Mutating a minibinder against a pyrophosphokinase

An arginine projects from a helix of the target, 2-amino-4-hydroxy-6-hydroxymethyldihydropteridine pyrophosphokinase from Pseudomonadota, and meets two helices of a 66-residue minibinder. Its long stem offers a packing surface, and its charged tip can donate hydrogen bonds. All structures and outcomes here are computed predictions, with no binding ever measured.

Target sequence: MSTRSSESSANRAFSRVWIGLGGNIGDVRGSMRQAVADITALPDTRFEAASSLYRTKPWGDADQDDFLNACIRIATRLEPLQLLAELKRIEDHLKRRKTRRWGPRTIDLDIVVFEGVEGEWEGLTLPHPRAAERIFVIMPLCDLDPQLEIGGKPVSVQLQALIEKGGESEIELEEAGATWAGQDTSV

Starting binder: MKKYEEILKEFEKKIKTMTYEESSKILNDFFEMADEVPDEEWDEYEEVADKLEELHLKVLKRKLEQ

Predicted starting complex, target first:
């Protein structure tokens, strides 16, 4: 009760957050671009950076569509559960809202790291509990912040471990740079 | 009056006292309807959805200012 309660709530500073984006159905690039726009439009939220865009092949026993994956970094005053709820709403908007001719869009939005926050809530564990196992998360994070820590280890170290297990054969650069994100300053 | 506009009007009546959690639930419930919206109602549904989203972000902004 005493430490951070009322003061922190009243004047919460911006926190950096790393969000993973991924999809494999429909207009994935359009959905990812729209997701970034919708995230950036949240109150007290700023876009900071986007990774390159990556393509991955499914590992399983089925021929599935390739995935596109990327990460962005934002700054926000939203609390972790507020941000989670808004990301789920954005996913639902993009997946469930009917368009007249195109059907629902499919995109996944994950909070991977929330600066200064570790913990487990209903429906949310931070850092994301499986991030270090996923080259399609770790490689984009390395674009943004190679010294970012997950589980006490920099993502650059996590990436090397995934490469040693052969993960590099399952991911390839789809588009270098952040242009896919649609965040330009020319407005 | 169409049922989607009724939902919007009720939201507008209560927005001044609505909590973020209440606003979120209303939006989630509204979006769950999408798969069942007939084509002839889609324009109204989508227009109301856009307005509810705008109002919801105002509720969120108010919560952040507290």
């Amino acid at each position: 009760m005493s430490t951070r309660s009322s003061e922190s709530s009243a004047n919460r500073a911006f926190s950096r957050v790393w969000i993973g984006l991924g999809g494999n159905i429909g207009d994935v690039r359009g959905s990812m671009r729209q997701a970034v726009a919708d995230i950036t439009a949240l109150p007290d939220t700023r876009f900071e950076a986007a990774s390159s865009l990556y393509r991955t092949k499914p590992w399983g026993d089925a021929d599935q569509d390739d995935f596109l994956n990327a990460c962005i970094r934002i700054a926000t005053r939203l609390e972790p559960l507020q941000l989670l709820a808004e990301l789920k709403r954005i996913e639902d908007h993009l997946k469930r809202r009917k368009t007249r001719r195109w059907g629902p869009r499919t995109i996944d939005l994950d909070i991977v790291v929330f600066e200064g926050v570790e913990g487990e809530w209903e429906g949310l564990t931070l850092p994301h509990p499986r991030a270090a196992e996923r080259i399609f998360v770790i490689m984009p994070l390395c674009d943004l912040d190679p010294q970012l820590e997950i589980g006490g280890k920099p993502v650059s170290v996590q990436l090397q471990a995934l490469i040693e297990k052969g993960g590099e054969s399952e991911i390839e650069l789809e588009e270098a740079g952040a242009t896919w994100a649609g965040q330009d300053t020319s407005v | 009056m169409k049922k989607y506009e009724e939902i919007l009007k009720e939201f507008e009546k209560k927005i001044k006292t609505m909590t973020y959690e209440e606003s979120s639930k209303i939006l989630n419930d509204f979006f769950e309807m999408a798969d069942e919206v007939p084509d002839e109602e889609w324009d109204e549904y989508e227009e109301v959805a856009d307005k509810l989203e705008e109002l919801h972000l105002k509720v969120l902004k108010r919560k952040l200012e507290q």

Each candidate mutates the reference, the best binder so far, which is initially the starting design.

1. What does p.Tyr20Arg do in binder helix 2? Result: The candidate is far less likely to bind, by the model. The tyrosine rests against target Gln82 and Glu86 and hydrogen-bonds to Glu86. Arginine could in principle pair with that glutamate, but the mutant cannot be placed reliably, suggesting that charge is no substitute for the ring.

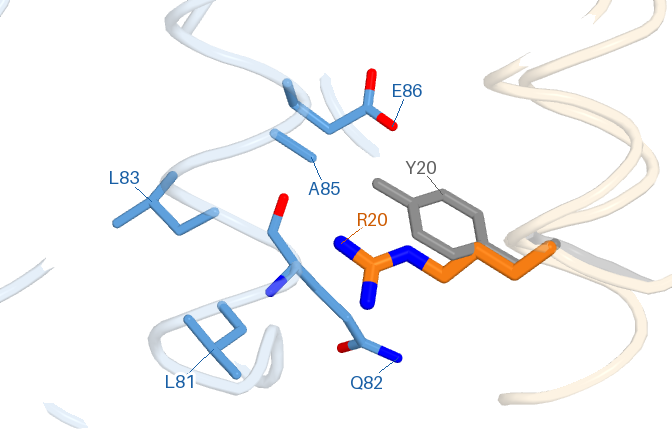
Mutation p.Tyr20Arg is laid onto the reference pose near target Gln82 and Glu86, with the old side chain gray, the new one orange and target residues blue. These views use one predicted model apiece and draw its polar contacts as dashes; the text goes by what most predictions agree on, which may be fewer bonds.

2. How does p.Tyr20Leu/p.Leu57Lys, spanning helices 2 and 3, fare? Result: It comes out behind in the prediction. Leu20 still touches target Gln82 but has no hydroxyl for Glu86. Lys57 only grazes target Ala41 and Pro43, whereas leucine sits against the proline. Either loss may matter, despite a new hydrogen bond from the binder's Val37 backbone to target Arg100.

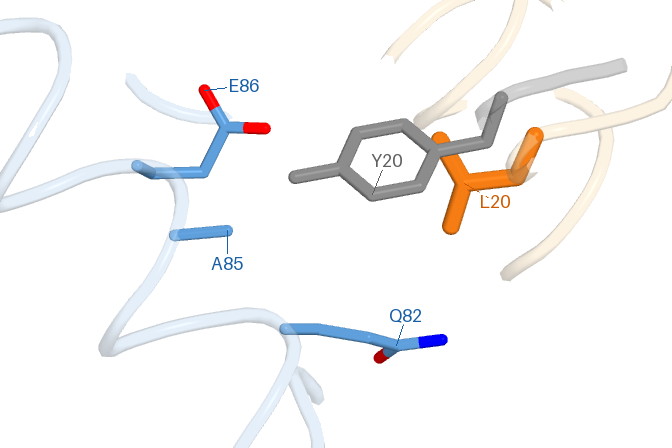
Mutation p.Tyr20Leu is shown with target Gln82, Ala85 and Glu86.

3. What follows from p.Glu53Gln in helix 3? Result: The mutation is predicted to be beneficial and enters the reference. Glutamate brushes target His93, while glutamine brushes Glu86 and Arg89. Such faint contacts explain little, though removing a negative charge near target Glu86 may ease repulsion.

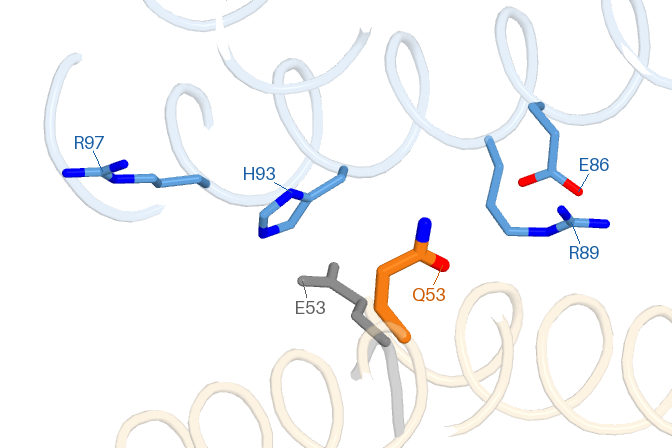
Target Glu86, Arg89 and His93 appear around p.Glu53Gln.

4. How does p.Asn28Trp/p.Trp42Glu/p.Leu64Phe, across helices 2 and 3, compare? Result: It falls far behind in the prediction. In the reference, Asn28 hydrogen-bonds to target Arg89, Trp42 lies against target Arg96 and Arg100, and Leu64 nestles among target Pro43, Asp44 and Leu78. The candidate has no dependable placement, and no single mutation can be blamed.

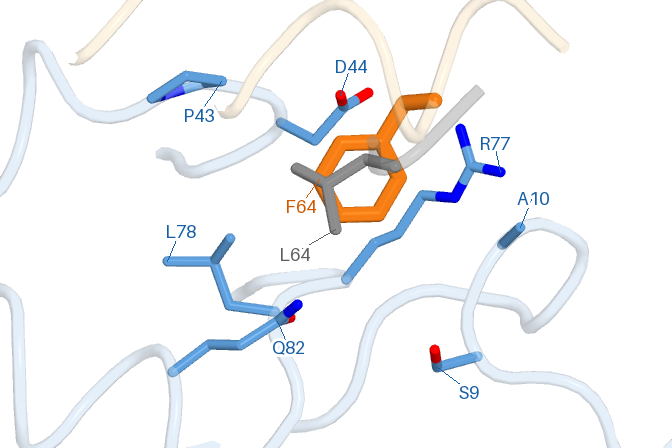
Mutation p.Leu64Phe is drawn with target Pro43, Asp44, Arg77 and Leu78.

5. What is the effect of p.Glu65Asn, at the end of helix 3? Result: It is predicted to be neutral, so the reference stands. Glutamate skims target Ser9 and asparagine skims target Asp44, as expected of a peripheral position. Binder Ala34 loses its packing against target Arg96 without evident cost.

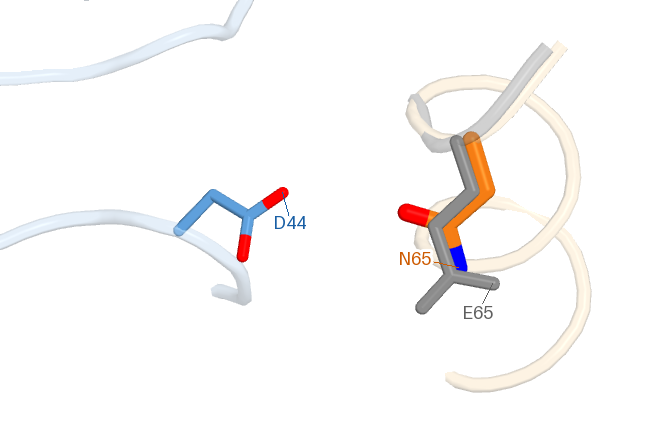
Mutation p.Glu65Asn appears beside target Asp44.

6. What happens with p.His56Tyr/p.Lys61Leu in helix 3? Result: The pair is predicted to be strongly deleterious. His56 hydrogen-bonds to target Glu86 and Arg89, while Lys61 lies along target Pro43 and forms a salt bridge with Asp44. Tyrosine may be too long for the first role and leucine lacks the charge for the second, but the candidate's position is too uncertain to tell.

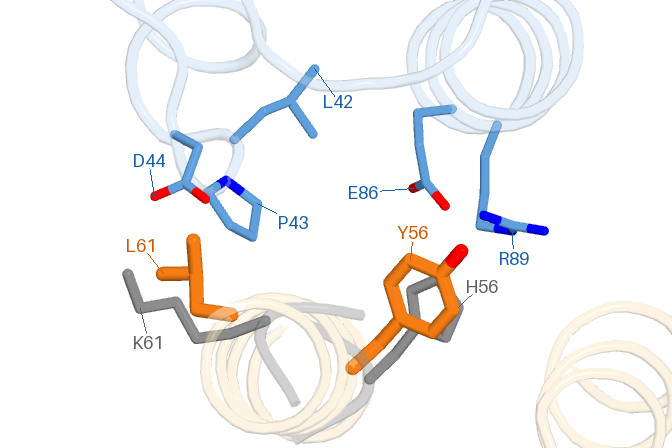
Mutations p.His56Tyr/p.Lys61Leu are laid onto the reference pose by target Pro43, Asp44, Glu86 and Arg89.

7. Where does p.Asn28Leu, in helix 2, leave the binder? Result: It is less likely to bind, by the model. Asparagine hydrogen-bonds to target Arg89, whereas the similarly sized leucine finds no lasting contact, so polarity probably matters here. The salt bridge from binder Lys61 to target Asp44 also disappears.

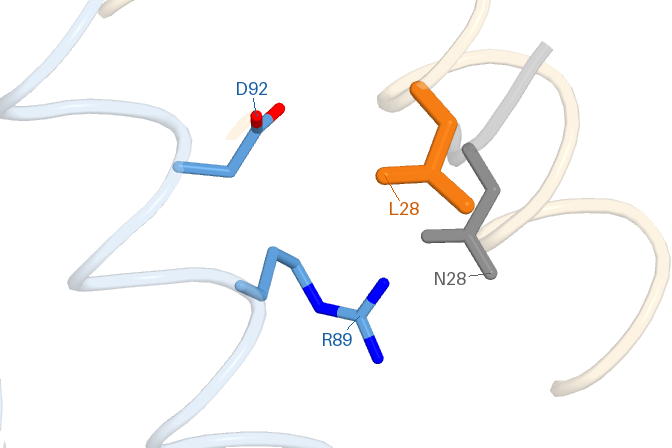
Target Arg89 and Asp92 are drawn with p.Asn28Leu.

8. How does p.Trp42Asn/p.Leu57Tyr, in helix 3, fare? Result: It comes out far ahead in the prediction and becomes the reference. Position 42 gives up target Arg96 and Arg100 to lie against Lys98 and hydrogen-bond to its backbone. The larger Tyr57 covers target Leu42 as well as Pro43. Binder Asp39 switches its salt bridge from target Arg100 to Lys98, and binder Glu46 gains a hydrogen bond to target His93. Broader nonpolar contact and rearranged polar bonds may both contribute.

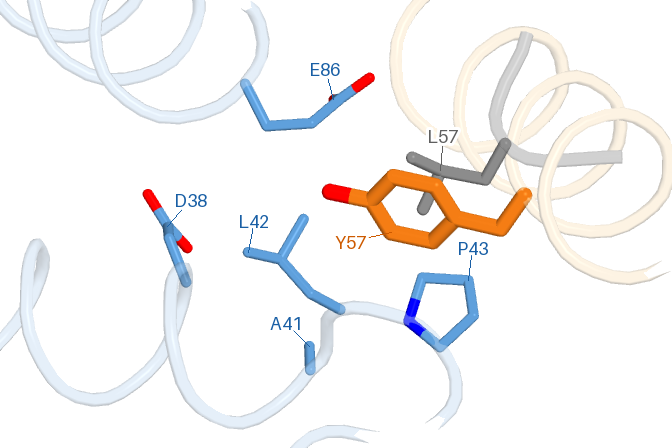
Mutation p.Leu57Tyr is shown with target Ala41, Leu42 and Pro43.

9. What does p.Tyr57Phe/p.Leu60Asn do in helix 3? Result: By the model, binding becomes much less likely. In the reference, Tyr57 covers target Leu42 and Pro43, and Leu60 fits among target Pro43, Leu78 and Glu86. The candidate yields no trustworthy arrangement. A polar amide plausibly suits this largely nonpolar patch poorly, though the lost tyrosine hydroxyl may also count.

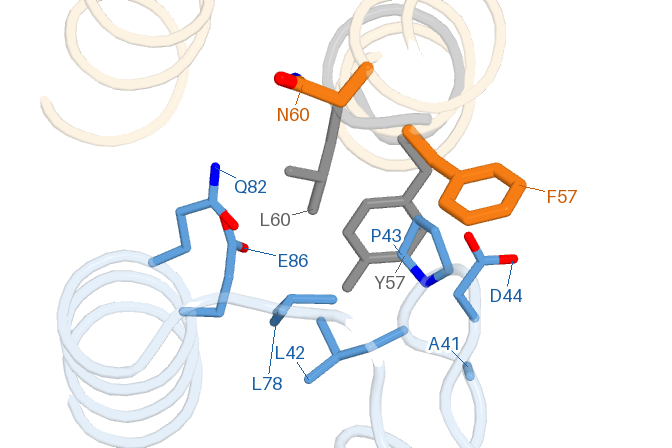
Mutations p.Tyr57Phe/p.Leu60Asn are laid onto the reference pose near target Leu42, Pro43 and Leu78.

10. What follows from p.Ser24Asn/p.Asn42Gln, in helices 2 and 3? Result: The prediction puts it behind. Position 24 keeps its hydrogen bond to target Arg89, but the longer Gln42 leaves target Lys98 for Arg100. Binder Val37 and Asp39 also lose their bonds to Lys98, and binder Asp35 its salt bridge with target Arg96. This points toward position 42 without isolating it.

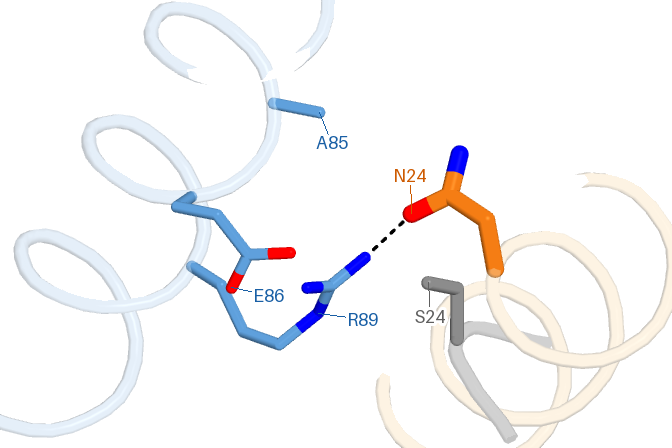
Mutation p.Ser24Asn appears with target Ala85, Glu86 and Arg89.

11. How does p.Phe31Asn/p.Gln66Lys, in helix 2 and the tail, compare? Result: It is predicted to be deleterious. Phe31 leans on target Arg89 and His93, while the small, polar Asn31 scarcely reaches target Arg89 and Arg96. Salt bridges from binder Asp35 and Lys61 to target Arg96 and Asp44, respectively, vanish. Neither residue at position 66 holds a contact, making lost packing at 31 the likelier cause.

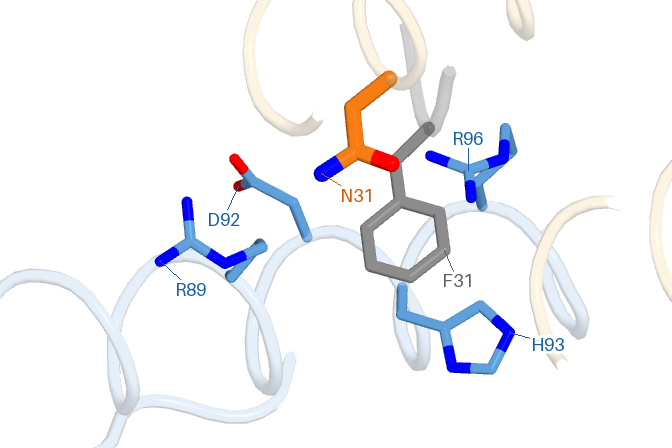
Target Arg89, His93 and Arg96 are shown around p.Phe31Asn.

12. What is the effect of p.Asp50Glu/p.His56Asn in helix 3? Result: The candidate trails far behind in the prediction. Asp50 has no persistent partner in this reference, whereas His56 links target Glu86 and Arg89. Asparagine may be too short to do likewise, although with no reliable modelled complex this remains a guess.

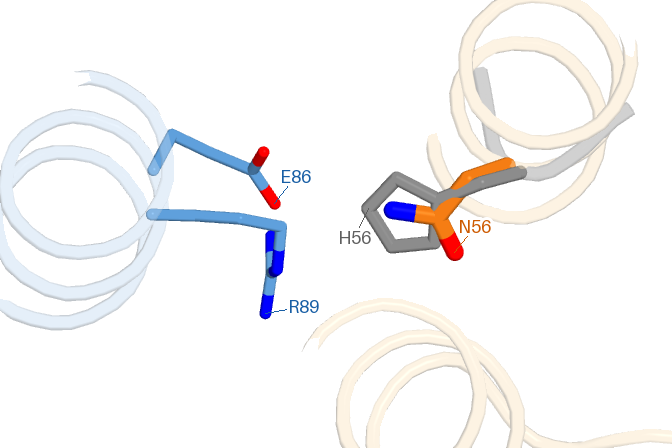
Mutation p.His56Asn is laid onto the reference pose beside target Glu86 and Arg89.

13. What happens with p.Phe31Leu/p.Glu46Trp/p.Ala49Ser, across helices 2 and 3? Result: The candidate is more likely to bind, by the model, and becomes the reference. Position 31 shifts from target Arg89 and His93 to Asp92, His93 and Arg96. Trp46 trades glutamate's hydrogen bond to target His93 and salt bridge with Arg97 for packing across His93, Arg96 and Arg97, a good chemical match for a broad aromatic ring. Position 49 only brushes target His93 either way. Binder Asp50 gains a salt bridge with target Arg97, while contacts with target Lys98 are lost. The credit cannot be divided among the mutations.

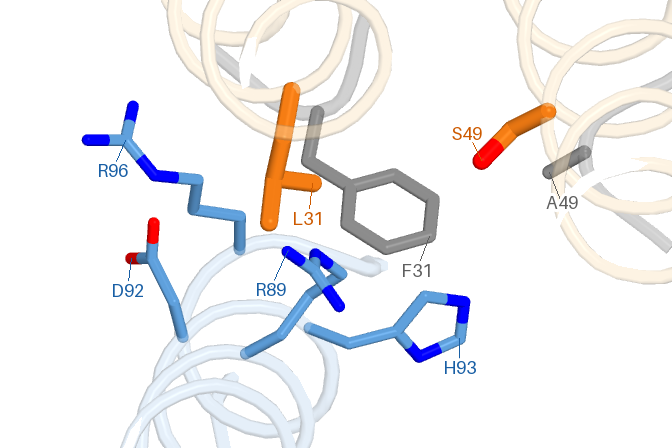
Mutations p.Phe31Leu/p.Ala49Ser are drawn with target Arg89, Asp92, His93 and Arg96.

14. Where does p.Ser49Ile/p.Glu65Leu, in helix 3, leave the binder? Result: The prediction places it far behind. Ser49 hardly meets target His93 and Glu65 has no stable target partner, so the contacts do not explain why the candidate finds no convincing placement.

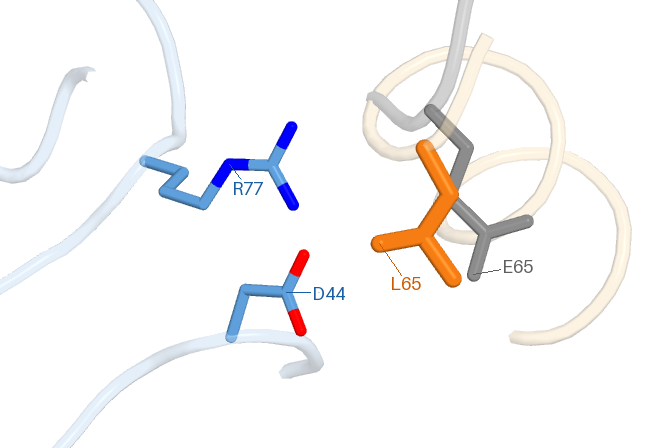
Mutation p.Glu65Leu is shown with target Asp44 and Arg77.

15. What does p.His56Phe/p.Tyr57Phe do in helix 3? Result: It is predicted to be strongly deleterious. Phenylalanine cannot reproduce the hydrogen bonds from His56 to target Glu86 and Arg89, although at 57 it retains a ring that could cover target Leu42 and Pro43. Position 56 is thus the likelier cause, but the candidate's placement is uncertain and neither mutation is tested alone.

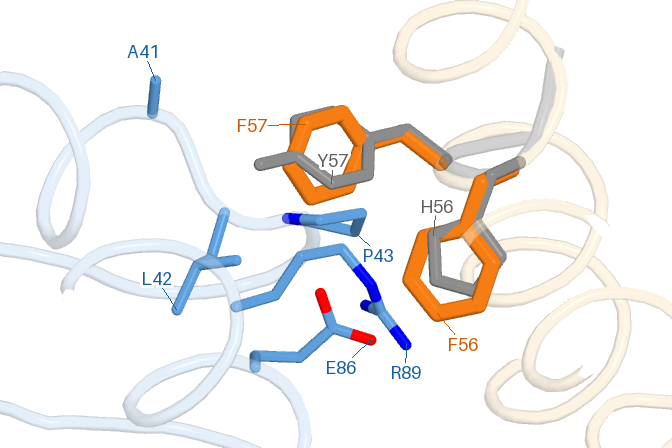
Mutations p.His56Phe/p.Tyr57Phe are laid onto the reference pose near target Leu42, Pro43, Glu86 and Arg89.

The best design is candidate 13, which carries p.Phe31Leu/p.Trp42Asn/p.Glu46Trp/p.Ala49Ser/p.Glu53Gln/p.Leu57Tyr. It comes out far ahead of the start in the prediction, with a confidently modelled interface.

Final binder: MKKYEEILKEFEKKIKTMTYEESSKILNDFLEMADEVPDEENDEYWEVSDKLQELHYKVLKRKLEQ

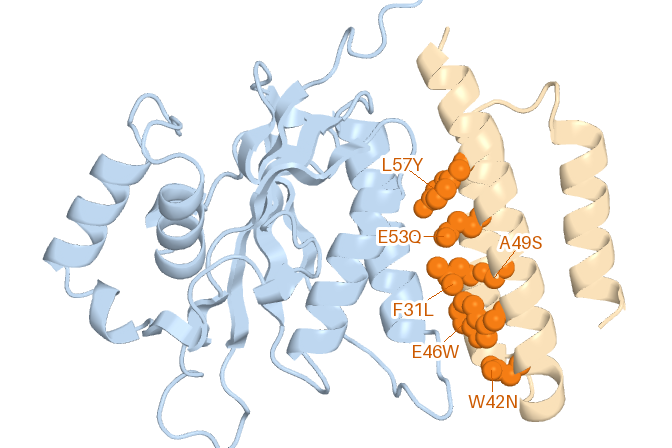
The whole final complex shows the target in pale blue and the binder in pale orange, with side chains that differ from the start as orange spheres.

Around target Glu86 and Arg89, the predictions favor hydrogen-bonding partners: binder Tyr20, Ser24, Asn28 and His56, with Leu27 against the arginine and a neutral Gln53 nearby. Over target Leu42, Pro43 and Leu78, they favor nonpolar surface from binder Tyr57, Leu60 and Leu64, edged by Lys61 pairing with target Asp44. Along target His93, Arg96 and Arg97, they favor packing from binder Leu31 and Trp46, flanked by the acidic Asp35 and Asp50.

The predictions disfavor arginine at binder position 20 and leucine at 28. On the less direct evidence of combined mutations, they also argue against replacing His56, putting a small polar residue at 31 or 60, or making 49 and 65 both bulky and hydrophobic.